# Minibinder design review: prefoldin subunit 1

The target is prefoldin subunit 1 from Pucciniales.

Target sequence: MSNDQQNDEIRNILGQLQRQARDVTRELTRCRAELGHKVRVARQSSLTLTELNKLATGDIRFYQPVGKMFMLKSRTSIDDGLKTKQKSAEDDVNKLITRIKSLEAEVEANQRALKEIVRSIDMESRPV

Starting binder sequence: NPPEGLEFSDEQANELMKVQRKAADAMKDDTSPKAEKEYKKYVREAIKLSLKFAKEVTGDEKAYVNAIAEALSQ

Predicted complex (target, then binder):
């Protein structure tokens, strides 16, 4: 294999690794932002439930906003909706944590592959 | 016998939406205890406004409107 063929192969592999690194980094950034959002949703739902529970005395009627209208809802329906929103967000947090760990491992693997190729170039291109 | 729906004026709906927006903004980028305290402050404010506006519309102080219970709509 000629030196020109080896250099072209190395450039192609470097290009592939750089594109992969950009794609994985972009996805990692998106997942981290989504994780932050889901953590906030879960906490907000829990805090709203806590404040609403402080009002659970007397003959009080609950209304949920629907556009400009406020529709009568049972207290149980409102509580269940907030609990469901909290659980769904917590489940999404767990899935995102697992995906983030996988993406971080992929970043490390790409960095190791790049380091190997740079070392390979060093060994073949050493001056006399 | 409670009404199935309440219709607030544009002014009343706007005030509730502003408080909801402040609650969302309080924890927009932050889940610290300070941000959570501010979120709870605006939830209580929304509850107070909802009671006030429900009374104005119905004449009934027992009516409560949960302006923050948007979880059921999602």

Every structure and outcome here is a computational prediction, and none comes from an assay.

## The charged rim and neighbouring loop

The first mutant combines L6N and K62E, and is predicted to underperform the starting design. Binder L6 lies against target Y63 and forms a backbone hydrogen bond with target F70. Asparagine only contacts F70, and binder P2, P3 and E4 lose contacts too. On the binder's strand, K62E replaces a salt bridge to target D59 with a like charge. Either mutation could be responsible.

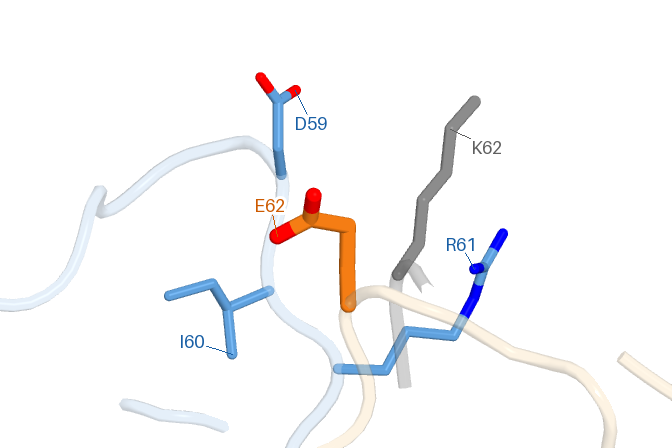
K62E beside target D59, I60 and R61, with the old side chain gray, the new one orange and target residues blue. Throughout, dashed lines are the polar contacts of just the one model drawn; the text follows the consensus of the predictions, so the two can differ.

The modelled effect of E36I with D60W is greatly reduced target engagement. In binder helix 2, isoleucine keeps the contact with target L47 but gives up the salt bridge to target R43. Tryptophan, in a binder loop, only grazes target R61, which D60 pairs with. Losing two charge pairs together plausibly explains the drop.

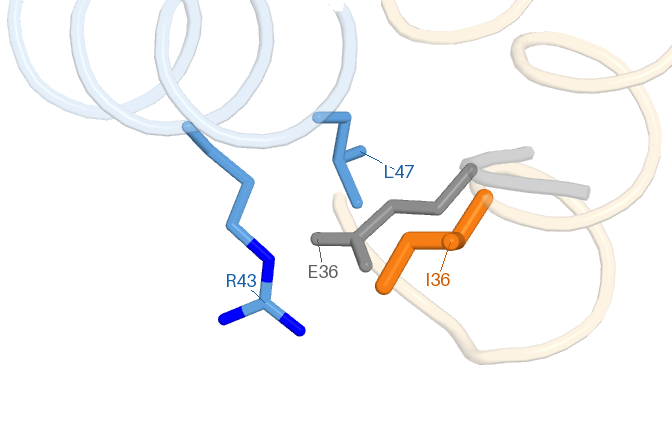
E36I with target R43 and L47.

F8H with E36K likely makes a far poorer binder than the starting design. The binder docks differently: H8 loses the loop's aromatic contact with target F70, and K36 pairs with target D4 instead. Repulsion from target R43 may disfavor the original pose, though the histidine could also contribute.

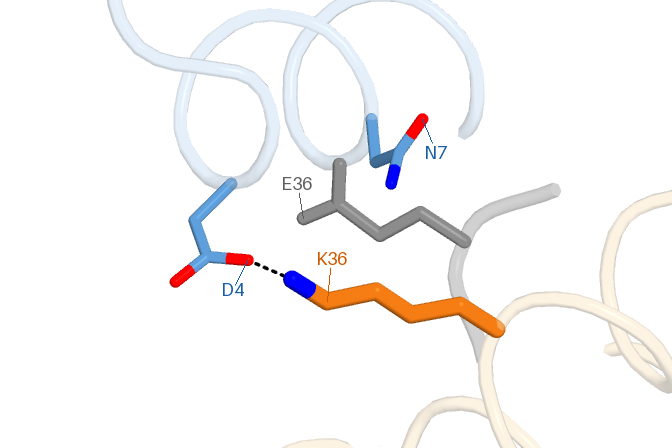
E36K near target D4 and N7, with the old binder overlaid on the new pose.

## Around target F70 and the binder's N-terminus

The A13Y and A24L mutant is predicted to bind more avidly than the starting design, and becomes the current lead. Both mutations sit in binder helix 1. A13 makes no consistent contact, whereas tyrosine reaches target K68 and F70. Position 24 only brushes target Q44 with either residue. The added aromatic surface is the likelier cause, but neither mutation is tested alone.

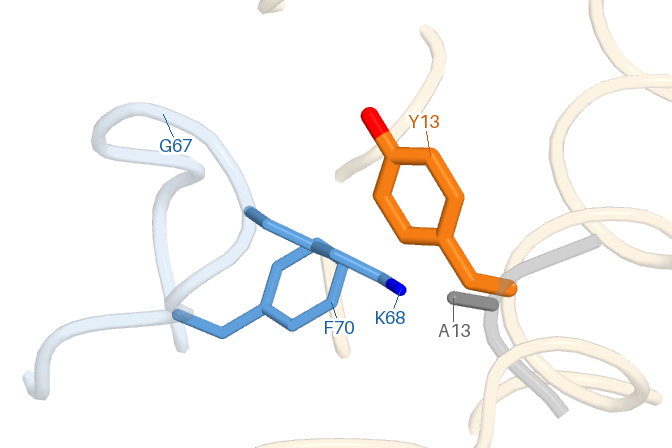
A13Y with target G67, K68 and F70.

E4I with L72Q leaves the predicted interaction about where it is, and neither is kept. Binder position 4 hydrogen-bonds to target L72 through its backbone, which isoleucine does equally well. In binder helix 3, Q72 finds target K85 where leucine has no consistent partner, without evident benefit.

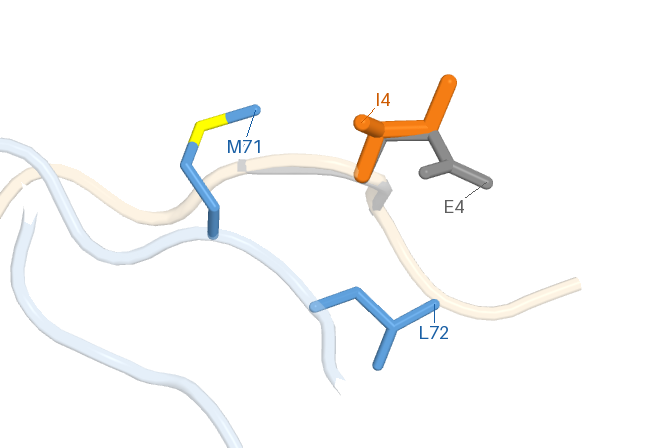
E4I with target M71 and L72.

Assessed alone, L6P is predicted to underperform the current lead. Proline still touches target F70, but lacks the amide hydrogen for a backbone bond and loses target Y63. As in the L6N mutant, contacts from binder P2, P3 and E4 disappear, suggesting that L6 anchors the N-terminal loop.

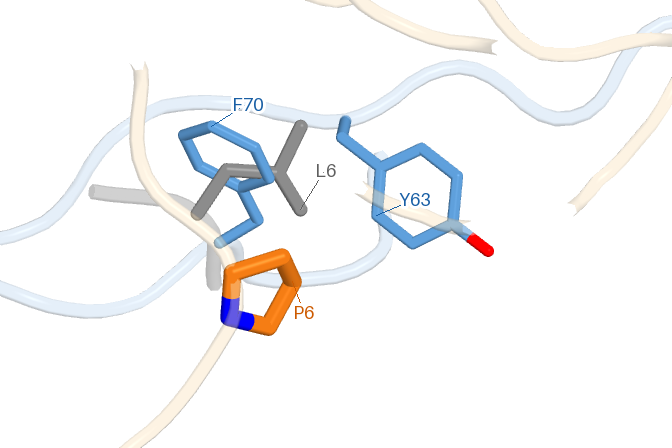
L6P with target Y63 and F70.

A67V improves modelled target engagement, and this mutant becomes the current lead. At the start of binder helix 3, alanine only skims target P65, while valine reaches target F70. Binder L6 also settles against that ring, and binder L51 and K62 meet target I60. Better hydrophobic packing appears to outweigh a few losses, including a hydrogen bond from binder Y39 to the backbone of target Q44.

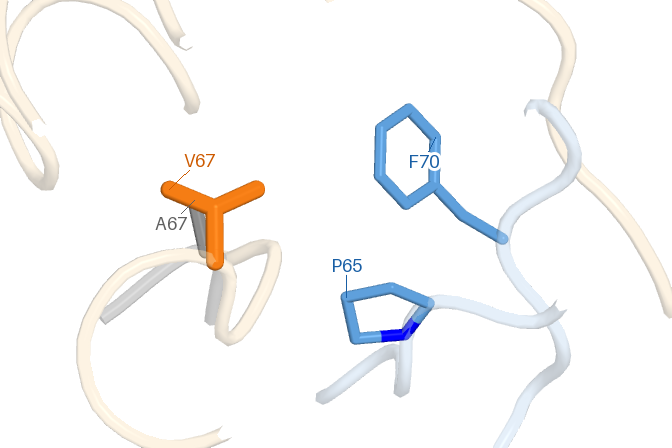
A67V with target P65 and F70.

## The paired strands and the adjoining helix

Y64F likely gives a poorer binder than the current lead. On the binder's strand, both rings rest against target L52 and F62, and both residues keep backbone bonds to target R61 and Y63. These contacts do not explain the hydroxyl's value. Elsewhere, binder L6, I47 and L51 lose hydrophobic contacts, hinting at a small shift in fit.

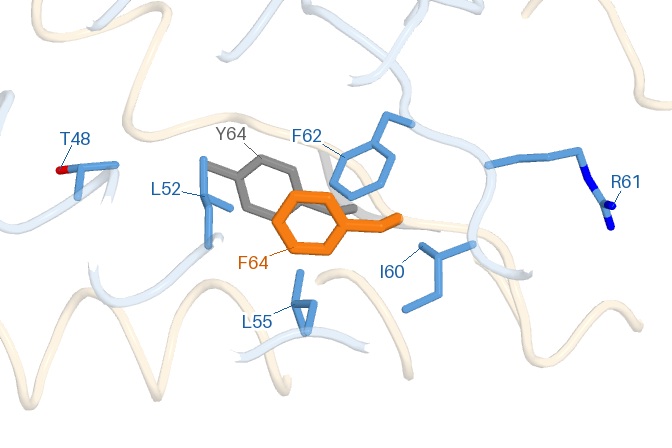
Y64F among target T48, L52, L55, I60, R61 and F62.

The P3R and R44L mutant is expected to bind less avidly than the current lead. Binder R3 keeps the backbone bond to target Y63 but puts positive charge near target R61. In binder helix 2, R44L removes a like charge near target K54, but also the salt bridge to target E51, which leucine scarcely reaches. Both mutations offer an electrostatic explanation.

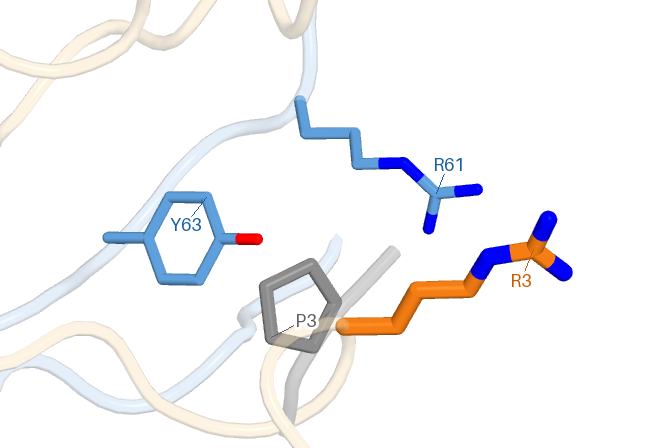
P3R with target R61 and Y63.

The thing to know about L24I with K62N is that the pair weakens the predicted interaction. Binder position 24 remains marginal against target Q44. Asparagine at binder position 62 preserves the backbone bond to target R61 and the contact with target I60, but forms no salt bridge to target D59. That echoes K62E, although neither mutant isolates the lysine.

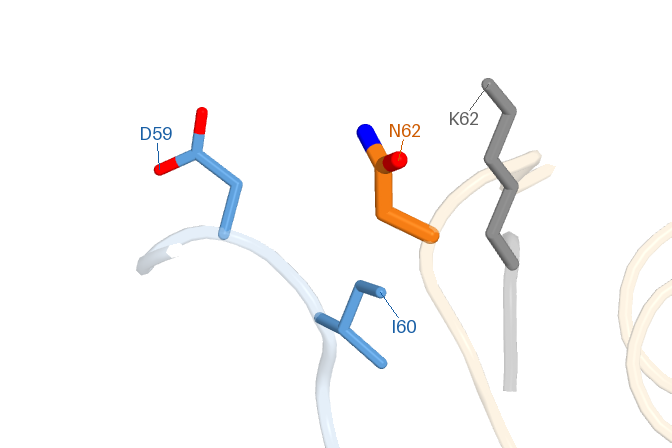
K62N with target D59 and I60.

With I47K, the binder is predicted to underperform the current lead. This helix 2 residue moves from target L52 to target L55, while binder L6 and V67 lose target F70 and binder L51 loses target I60. A flexible, charged side chain probably suits this leucine patch less than isoleucine does.

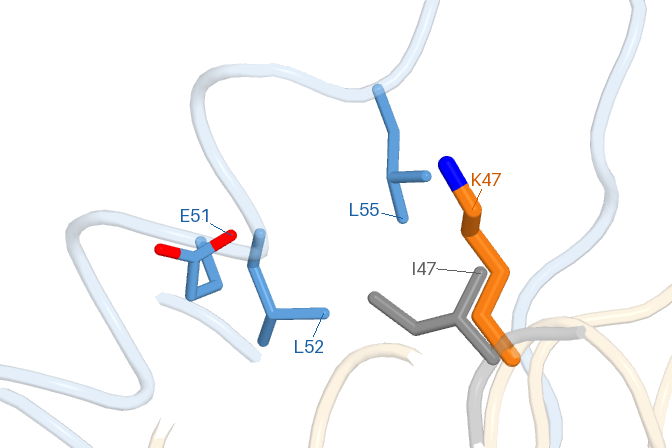
I47K with target E51, L52 and L55.

F8M with Y64R sharply reduces modelled target engagement. Binder M8 keeps target F70 and adds contacts with target K68, including a backbone bond. Binder R64 preserves the strand pairing but trades target L52 for I60, and binder L6 slips off target Y63 and F70. Placing a charge in the tyrosine's hydrophobic site is the likelier problem, though the methionine may share the cost.

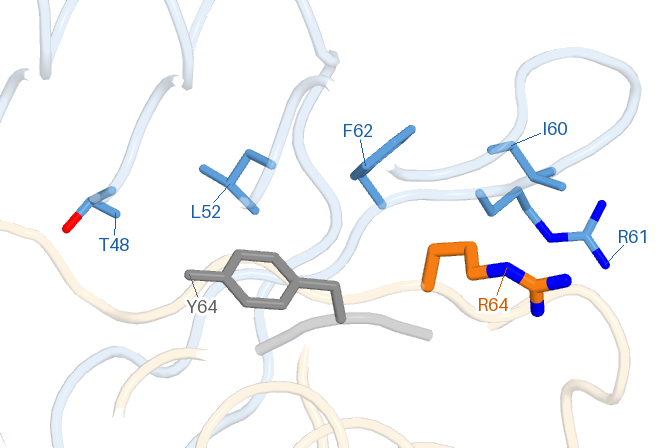
Y64R among target T48, L52, I60, R61 and F62.

## The target's K68 loop and helical face

D10E likely gives a binder on par with the current lead, and is not kept. Aspartate in binder helix 1 forms a salt bridge with target K68, whereas the longer glutamate makes only a glancing contact. This charge pair seems to contribute little.

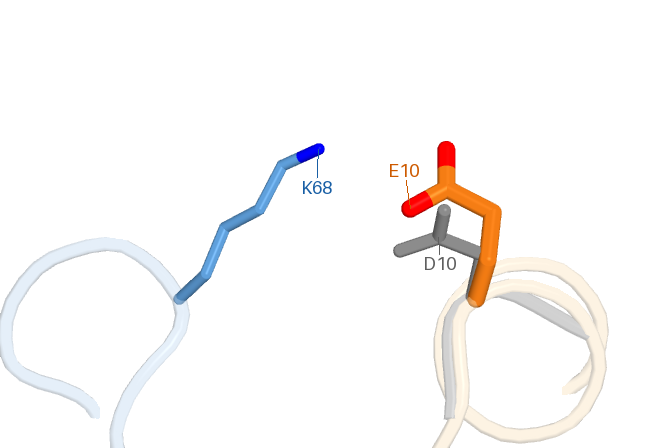
D10E with target K68.

The K40R and V65W mutant is predicted to bind far less avidly than the current lead. It cannot be placed reliably on the target, so its contacts offer no explanation. In the lead, binder K40 lies across target L47 and E51, and binder V65 meets target F70. Tryptophan may be too bulky there, but the arginine cannot be ruled out.

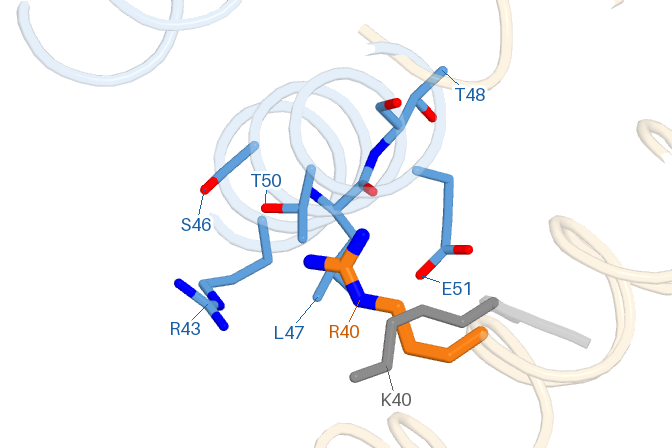
K40R overlaid on the earlier design's pose, near target R43, S46, L47, T48, T50 and E51.

P2N with F8V weakens the predicted interaction. Binder P2 nestles against target R61 and L72, while asparagine leaves both and only brushes target Y63. Binder V8 still reaches target F70, with a smaller side chain. Reduced nonpolar surface at either loop position could account for the result.

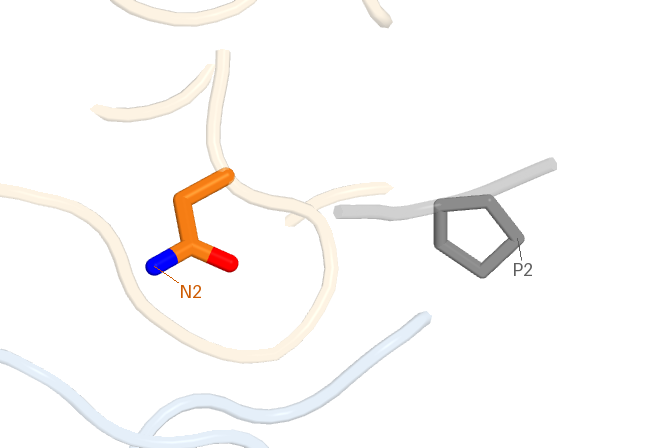
P2N with the old binder overlaid on the new pose, and no target residue close enough to be drawn.

Assessed alone, Y39Q is predicted to fall far short of the current lead. In binder helix 2, tyrosine lies against target Q44 and L47 and hydrogen-bonds to target T48. Glutamine gives up all three for target R43, and binder K28 and T31 lose target R40. The tyrosine's ring and hydroxyl together appear to seat the binder on this helix.

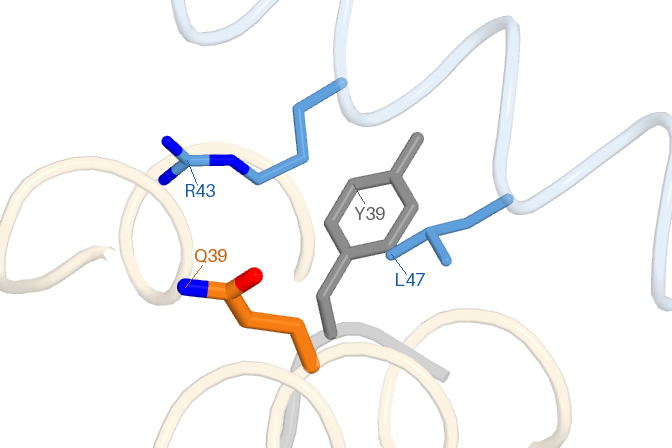
Y39Q near target R43 and L47, with the old binder overlaid on the new pose.

Y39V with L72Y greatly reduces modelled target engagement. Binder V39 retains only target L47. Binder Y72 gains a hydrogen bond to target Q44 but loses the leucine's contact with target S45, and several N-terminal contacts vanish. Given Y39Q, removing the tyrosine at 39 is the likelier cause.

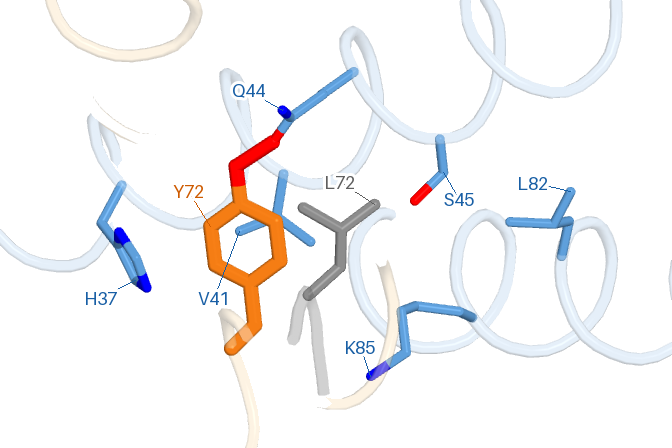
L72Y among target H37, V41, Q44, S45, L82 and K85.

## The final design and what the target wants

The best design carries A13Y, A24L and A67V. It has a confidently modelled interface and is predicted to bind far better than the starting design.

Final binder sequence: NPPEGLEFSDEQYNELMKVQRKALDAMKDDTSPKAEKEYKKYVREAIKLSLKFAKEVTGDEKAYVNVIAEALSQ

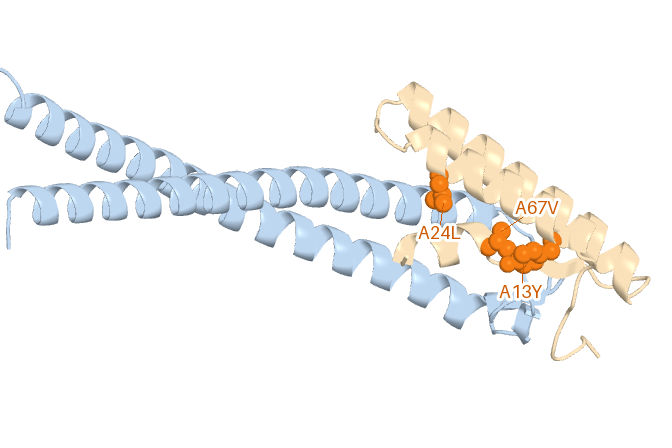
The final complex, with the target pale blue, the binder pale orange and side chains that differ from the start as orange spheres.

The predictions favor hydrophobic coverage of target F70, supplied by binder L6, F8, Y13, V65 and V67. Both improvements add a contact with that ring. They also favor tyrosine at binder position 39, spanning target Q44, L47 and T48, and at position 64, against target L52 and F62, where even phenylalanine does less well. Binder I47 suits the nonpolar patch at target L52, and backbone bonds should remain intact along target R61, Y63, F70 and L72.

At the rim, the predictions lean toward complementary charges: binder E36 with target R43, binder R44 with target E51, and binder K62 with target D59. That evidence comes entirely from double mutants. Binder positions 4 and 10 look more tolerant.

The changes to avoid are proline at binder position 6, a charge at 47 and loss of either tyrosine at 39 or 64. Less certainly, the predictions also disfavor a large ring at 65, smaller or polar replacements for F8, and like charges beside target R43, D59 or R61.